Mutating a minibinder against a DUF1244 domain-containing protein

The target is a DUF1244 domain-containing protein from Erythrobacteraceae.

Target sequence: MTTNAPDALDQLDDAVAAEAFRRLVRHLRHRHDAQNIELMGLAGFCRNCLADWIRDAGFEGDKLAARELIHGMPMDEWKSTRQAPATEEQLARMEASIAKNRVE

Starting binder sequence: GDDVDDLSDSEKREIIREIHEFFLYADFYLDNGGPLPAYPFNAEGASNLELYKIYLDKVEEILKRYANVDKRVKRDGKDLRKDLKKLIKENQ

The predicted pose of the binder on its target:
């Protein structure tokens, strides 16, 4: 037994993690009132980041295919029906939040 | 700039992190219809078209130096380059 034990998250069964991820994605689709820019400002990631993460993990589609998979519709449709223009304040909060993503 | 082959692993890691941050915010500004911010390049007063060209030049420099160092830099840089070239063409 060590003081640097592996992160218990790494031991989570893949099928359990996958189902939880799908639930997260569907929840974010449902909560379309939470704009990608607002998620960025709050937590330094958004639906677009989740699309990047599945590509990092091995999804073989291009950027648009990954974004459409995560958003559950064509991106032109999402932008026209769900996305609001970002405000200057929201963009500033996003930039500050991204700087907090650093891993030392 | 400096030759990539002369960088330590720690120096490469730091530069790659900075590149990922740059790509993330630039992509997000473009995803929201622009304009790209002028302040990272001291380009206050530049038109949207001028900023697209400035950002494209930076992305090309990054790809030339670092695309073979990190697969995410290569992938995301190529995506951003494509988007910027499209915007430049549309705004000429």
């Amino acid at each position: 037994m060590t003081t640097n034990a592996p992160d218990a998250l790494d031991q989570l069964d893949d099928a359990v993690a996958a189902e939880a991820f799908r639930r997260l994605v569907r929840h974010l689709r449902h909560r379309h009132d939470a704009q990608n820019i607002e998620l960025m400002g709050l937590a330094g990631f958004c639906r677009n980041c989740l699309a990047d993460w599945i590509r990092d993990a091995g999804f073989e589609g291009d950027k648009l295919a990954a974004r459409e998979l995560i958003h559950g519709m064509p991106m032109d449709e999402w932008k026209s029906t769900r996305q609001a223009p970002a405000t200057e304040e929201q963009l500033a909060r996003m930039e500050a939040s991204i700087a907090k993503n650093r891993v030392e | 700039g400096d030759d990539v082959d002369d960088l330590s692993d720690s120096e490469k890691r730091e530069i790659i992190r900075e590149i990922h941050e740059f790509f993330l915010y630039a992509d997000f500004y473009l995803d929201n219809g622009g304009p790209l911010p002028a302040y990272p390049f001291n380009a206050e007063g530049a038109s949207n078209l001028e900023l697209y060209k400035i950002y494209l030049d930076k992305v090309e420099e990054i790809l030339k130096r670092y695309a073979n160092v990190d697969k995410r830099v290569k992938r995301d840089g190529k995506d951003l380059r494509k988007d910027l070239k499209k915007l430049i063409k549309e705004n000429q």

All structures and outcomes here are computed predictions, not laboratory measurements.

1. Problem: The starting binder is the first baseline. Its Y25 grazes target M94 and I98, and its R72 forms a salt bridge with target D56. What do Y25N and R72H do? Solution: Predicted affinity is about the same, so the baseline stays. N25 remains peripheral, and H72 hydrogen-bonds to D56, which may make up for the lost bridge.

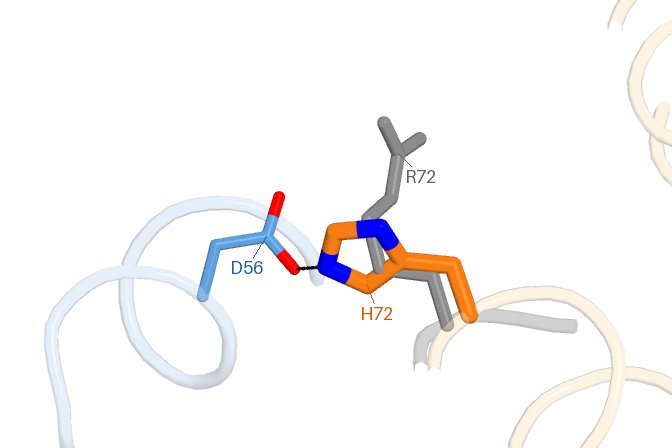
R72H beside target D56, with the old side chain gray, the new one orange and the target's residues blue. Dashes in these pictures mark polar contacts in a single prediction; the description keeps to bonds found in a majority of the models.

2. Problem: Binder D27 forms salt bridges with target K63 and R67. How does D27H fare? Solution: It is predicted to diminish binding and is dropped. H27 hardly reaches either partner, probably because a mostly neutral ring cannot attract these positive side chains as a carboxylate does.

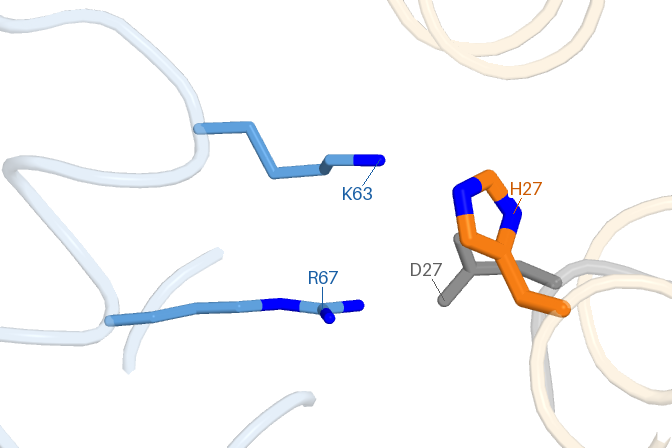
D27H with target K63 and R67.

3. Problem: Binder Y29 lies against target L91, M94 and E95, hydrogen-bonding to E95, while binder R75 pairs with target D56 near the like-charged R55. What follows from Y29T and R75K? Solution: The variant underperforms in silico and is set aside. T29 keeps only M94, K75 meets target D62 instead, and the binder shifts, its L24 leaving target M40 and I98. Either original residue may help hold the binder in position.

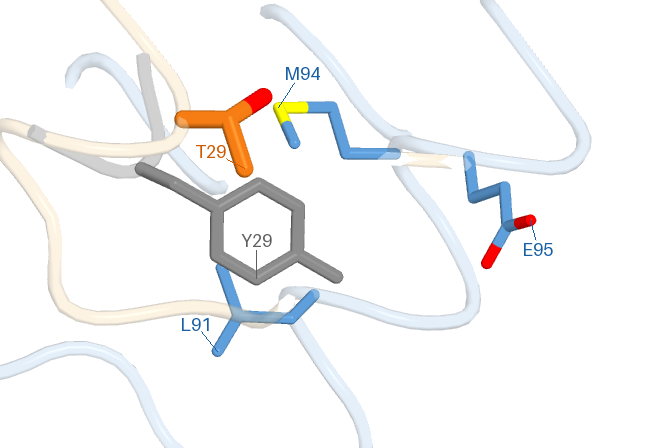
Y29T with target L91, M94 and E95.

4. Problem: Binder E21 touches target I98 and forms a salt bridge with target R102, while binder I54 has no lasting target contact. Do E21Q and I54L matter? Solution: They are predicted to be harmless, and the baseline is unchanged. Q21 stays against I98 and hydrogen-bonds to its backbone, perhaps offsetting the missing charge pair. L54 remains off the interface.

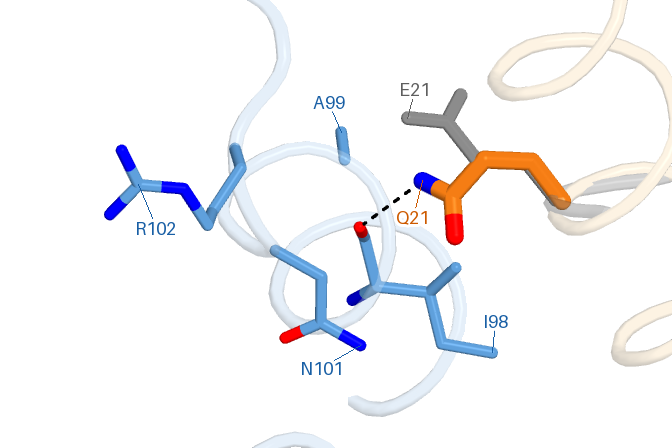
E21Q with target I98, A99, N101 and R102.

5. Problem: Binder F28, on helix 2, contacts target N36, I37, M40, C46 and M94. What is the effect of F28T? Solution: Predicted affinity increases, and this variant becomes the baseline. T28 retains only M94, so the contacts do not explain the gain. One possibility is that the phenyl ring is too bulky for this site.

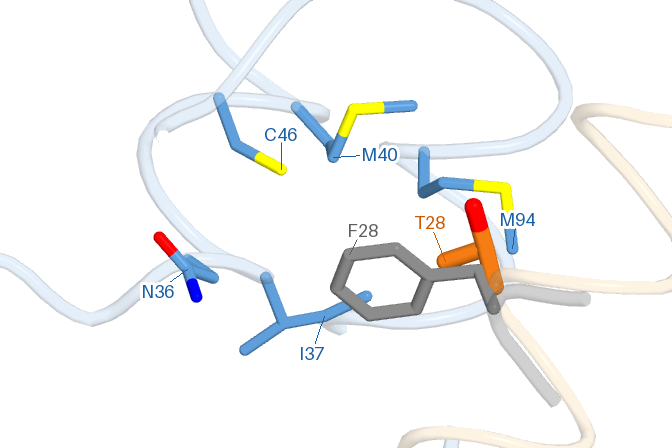
F28T with target N36, I37, M40, C46 and M94.

6. Problem: Binder H20 has no consistent partner, and binder N32 rests against target A86. What comes of H20L with N32Q? Solution: The variant ties with the baseline in silico and is not kept. The longer Q32 adds target I37 and a hydrogen bond to the A86 backbone, while L20 finds no partner. Binder R72 loses its salt bridge to target D56, so gains and losses may cancel.

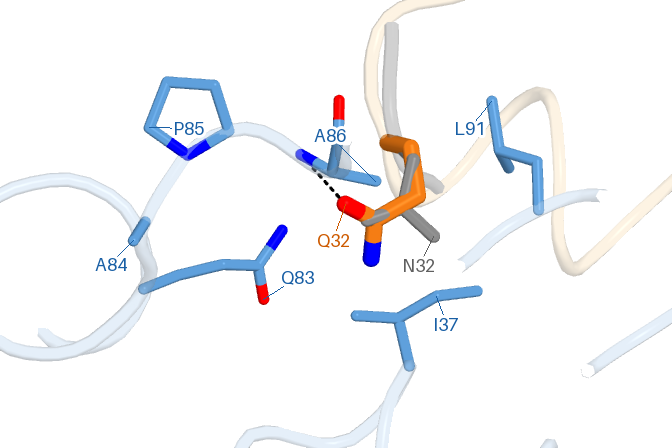
N32Q with nearby target residues, including I37 and A86.

7. Problem: Binder Y39, in a loop, hydrogen-bonds to target E95. Binder D79 forms a salt bridge with target R55 and touches target K63. How do Y39N and D79Q perform? Solution: Predicted affinity decreases sharply, and both are discarded. N39 scarcely reaches E95, binder Y29 also loses hold of E95, and Q79 keeps only K63. Disrupting separate polar anchors together may explain the large drop, though neither mutation is tested alone.

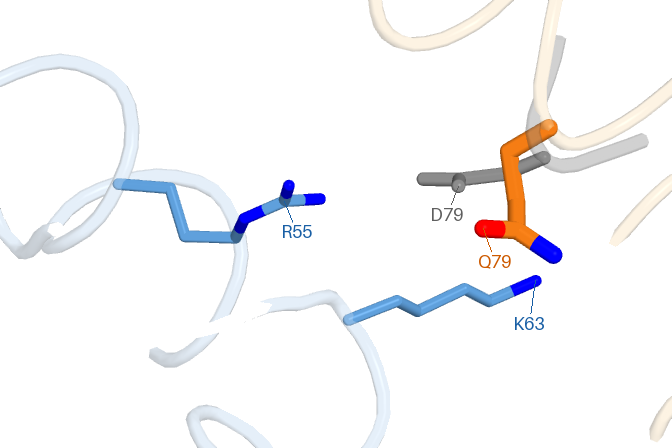
D79Q with target R55 and K63.

8. Problem: Binder L24 nestles against target M40 and I98. What does L24M change? Solution: Predicted binding holds steady, and the baseline keeps leucine. M24 touches the same residues, suggesting that either flexible methionine or leucine can cover this hydrophobic patch.

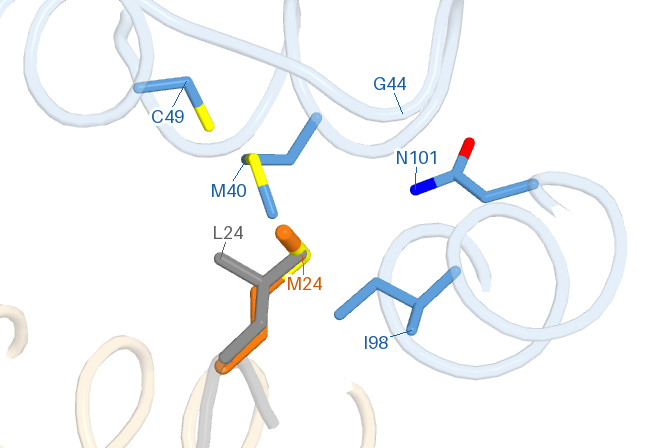
L24M with target M40, G44, C49, I98 and N101.

9. Problem: On binder helix 4, D79 and D83 form salt bridges with target R55 and K63, respectively. What happens with D79E and D83I? Solution: The pair is predicted to be harmful and is left behind. E79 preserves the bridge to R55, but I83 only brushes K63, making the lost charge at binder position 83 the likelier cause.

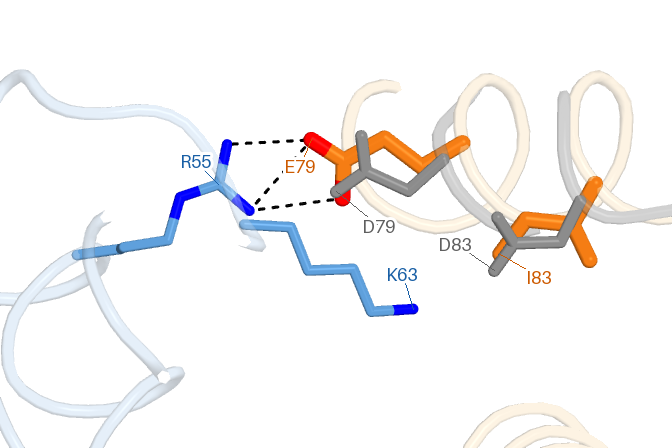
D79E and D83I with target R55 and K63.

10. Problem: Binder E21 contacts target I98 and pairs with target R102, while binder K58 lies off the interface. How does E21R with K58R compare? Solution: It performs about equally in silico, leaving the baseline in place. R21 gives up the salt bridge and lies along target I98 and A99, and R58 makes no lasting contact. The bridge to R102 appears dispensable.

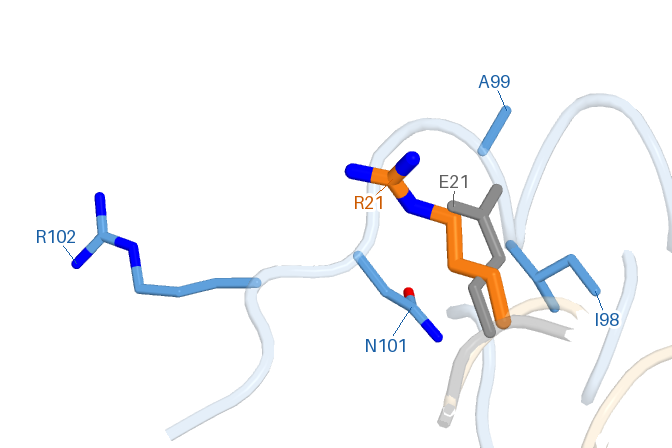
E21R with target I98, A99, N101 and R102.

11. Problem: Binder N32 touches target A86, and G34, in the adjoining binder loop, has no regular partner. What do N32Q and G34A do together? Solution: They are predicted to boost binding, and both enter the baseline. Q32 extends to target I37, and the A34 methyl group meets target L91. Added nonpolar contact plausibly helps. The tie in variant 6 hints that A34 matters, but H20L clouds that comparison.

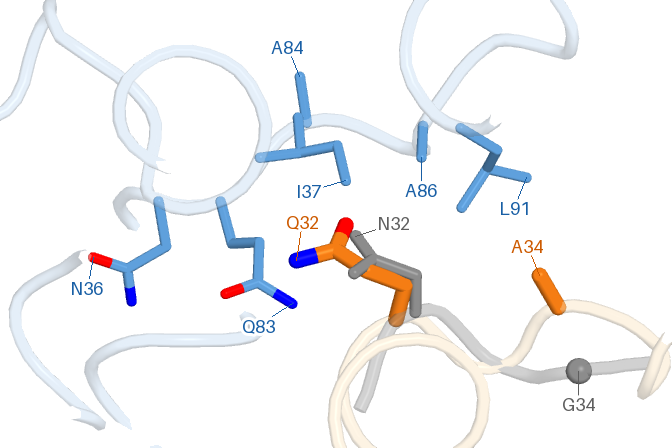
N32Q and G34A with target residues including I37, A86 and L91.

12. Problem: Binder Y29 covers target L91, M94 and E95, and binder D83 pairs with target K63. Where do Y29K and D83Q lead? Solution: Predicted affinity decreases, so neither is kept. K29 holds only M94, losing the hydrogen bond to E95, and the new glutamine forms no salt bridge with K63. Both losses may count, echoing variants 3 and 9.

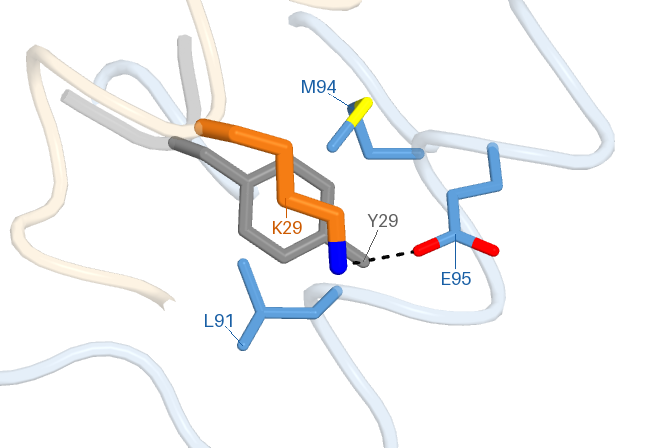
Y29K with target L91, M94 and E95.

13. Problem: Binder Y39 leans on target E95 and hydrogen-bonds to it, whereas binder K64 has no stable target contact. What about Y39H with K64E? Solution: The mutations are predicted to be harmless but are not adopted. H39 keeps the hydrogen bond, and E64 stays clear of the target. Set beside variant 7, this suggests that reaching E95 matters more than having tyrosine itself.

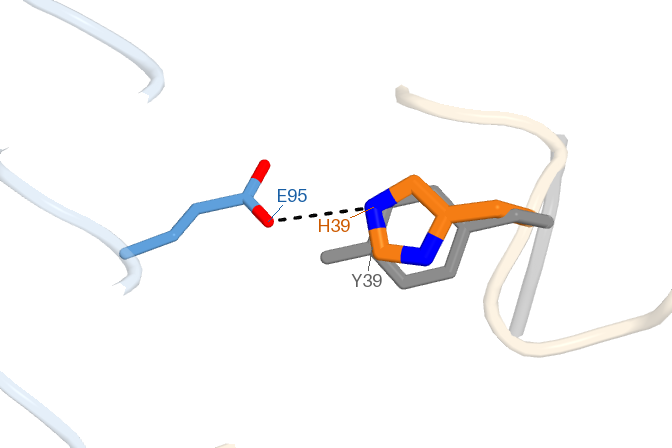
Y39H with target E95.

14. Problem: Binder E21 sits against target I98 and forms its salt bridge with target R102, while binder Y25 now touches target M94. What results from E21K and Y25I? Solution: The variant outperforms the baseline in silico and replaces it. K21 contacts target I98 and A99 and hydrogen-bonds to the backbone of A99 and N101. I25 spans target M94, E95 and I98, and binder H20 and L24 gain target V103 and C49, respectively. Lysine may suit the exposed carbonyls where the target helix ends, and isoleucine its largely nonpolar side, but the credit cannot be divided.

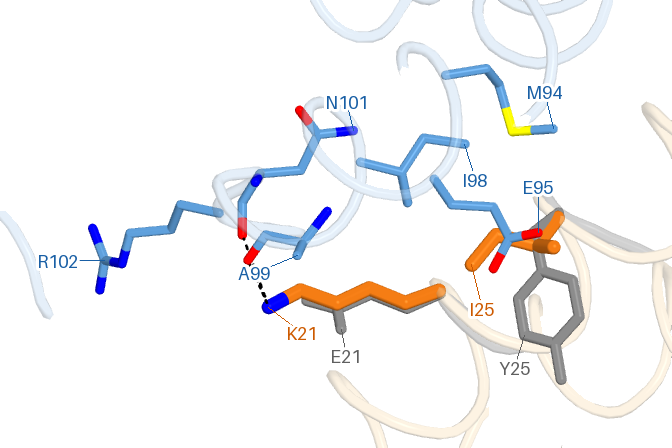
E21K and Y25I with target M94, E95, I98, A99, N101 and R102.

15. Problem: Binder I25 contacts target M94, E95 and I98, and binder Q32 contacts target I37 and A86. What if I25Y and Q32N restore the starting residues? Solution: This is predicted to diminish binding, so I25 and Q32 stay. Y25 keeps only M94, and N32 only A86. The lost contact with the target's hydrophobic I98 and I37 is a plausible cause.

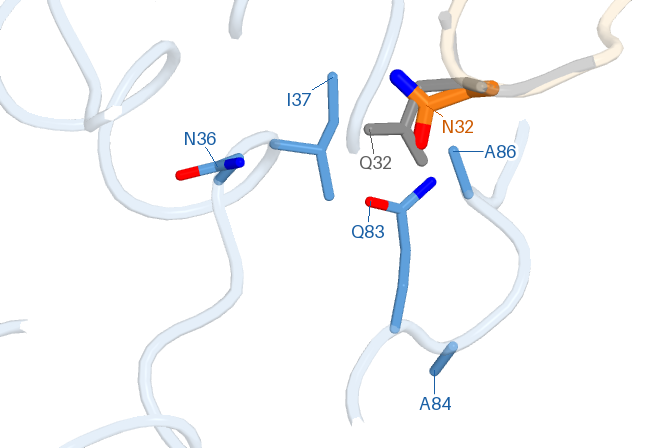
Q32N with target N36, I37, Q83, A84 and A86.

16. Problem: Binder L24 fits against target M40, C49 and I98, and binder R75 touches target R55 while pairing with target D56. How do L24I and R75Y fare? Solution: They underperform in silico and are dropped. I24 retains only I98, Y75 has no dependable contact, and binder K21 loses its hydrogen bond to target N101. Isoleucine's different branching, the missing positive charge or both could be responsible.

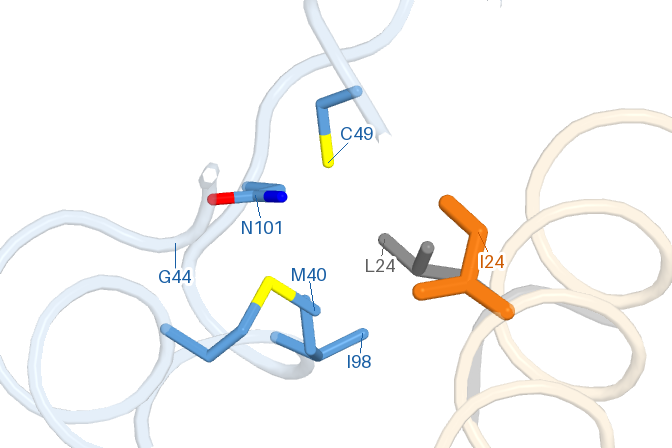
L24I with target M40, G44, C49, I98 and N101.

17. Problem: Binder D31 forms salt bridges with target R67 and K79, and hydrogen bonds with target N48 and the K79 backbone. What does D31W do? Solution: Predicted affinity hardly moves, and D31 remains in the baseline. W31 spreads across target N48, R67, M75, K79 and Q83, hydrogen-bonding with K79 and Q83. Its broad surface seems to compensate for the lost charge pairs.

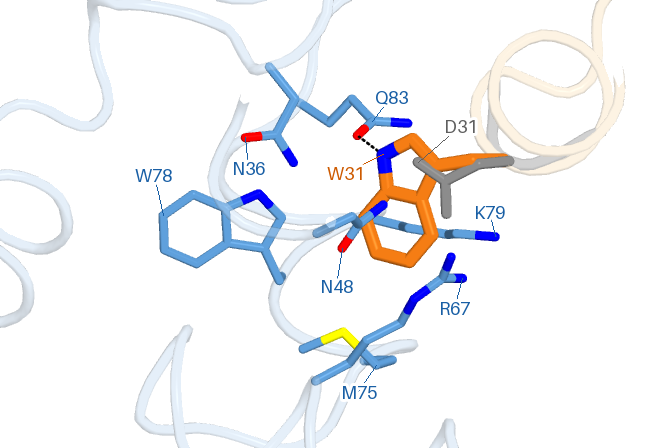
D31W with target residues including N48, R67, M75, K79 and Q83.

18. Problem: Binder T28 touches target M94, and binder A34 now only skims target L91. What is the outcome of T28D with A34I? Solution: The combination is predicted to be harmful and is not kept. D28 adds target M40 and I34 settles against L91, but binder K21 loses its bond to target N101, and binder L24 leaves target C49. A charge between methionines is probably costly, although the bulkier I34 could also contribute.

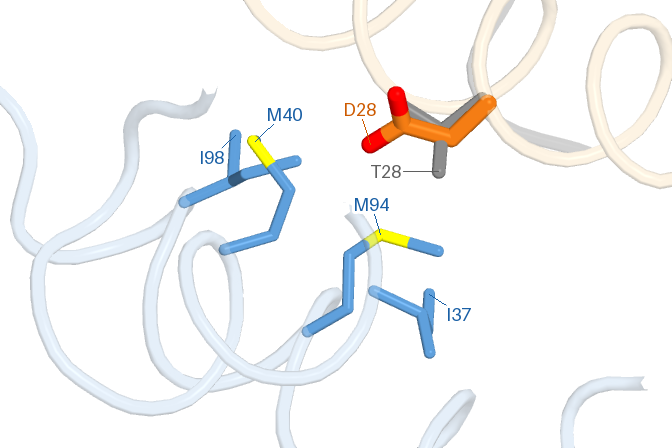
T28D with target I37, M40, M94 and I98.

19. Problem: Binder D31 engages target N48, R67 and K79, and binder D79 pairs with target R55 while touching target K63. What follows from D31S and D79T? Solution: Predicted affinity decreases, and the baseline stands. S31 makes just a backbone hydrogen bond with target Q83, and T79 keeps only K63. These small neutral side chains surrender salt bridges, apparently without the compensating surface that tryptophan offers at position 31.

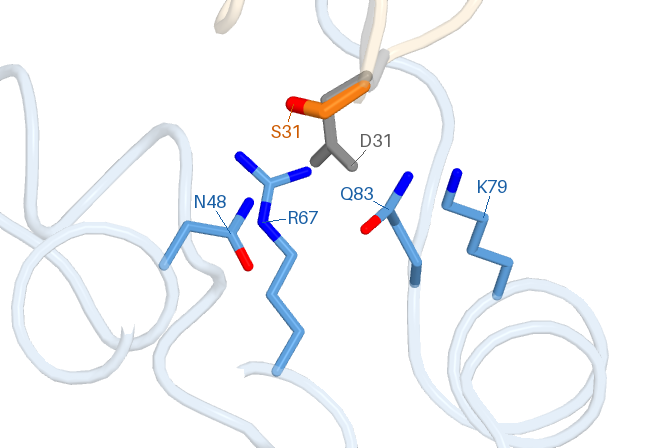
D31S with target N48, R67, K79 and Q83.

The best design overall is variant 14, which carries E21K, Y25I, F28T, N32Q and G34A. It far outperforms the starting binder in silico, and its interface is predicted with confidence.

Final binder sequence: GDDVDDLSDSEKREIIREIHKFFLIADTYLDQGAPLPAYPFNAEGASNLELYKIYLDKVEEILKRYANVDKRVKRDGKDLRKDLKKLIKENQ

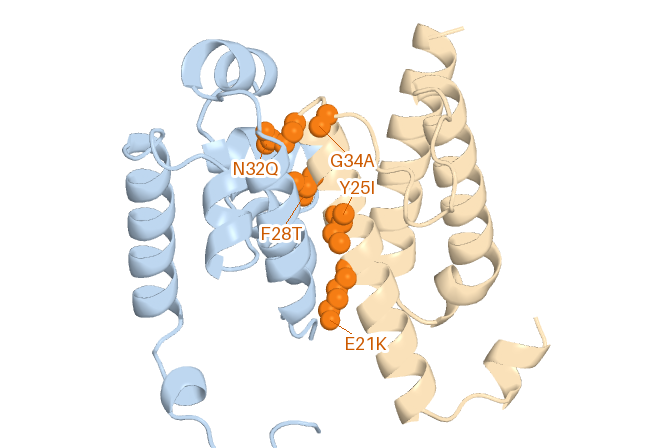
The whole final complex, with the target pale blue, the binder pale orange and the side chains that differ from the start as orange spheres.

The predictions favor a binder whose helix 2 covers the target's nonpolar M40, L91, M94 and I98. On the binder, that means leucine or methionine at 24, isoleucine at 25, threonine in preference to phenylalanine at 28, and tyrosine at 29. Around this core, they favor K21 for reaching the target backbone at A99 and N101, Q32 for target I37, and A34 near target L91. The evidence for I25, Y29, K21, Q32 and A34 comes only from paired mutations.

The predictions also favor keeping the polar anchors. Acidic binder residues at 27, 31, 79 and 83 complement the target's R55, K63, R67 and K79, although tryptophan is tolerated at 31. Binder position 39 appears to need a hydrogen-bond donor that reaches target E95, such as tyrosine or histidine. Binder R75 and either arginine or histidine at 72 engage target D56. The changes to avoid are removing those salt bridges without replacement contacts, giving up the ring at 29 or 39, and probably placing a negative charge at 28.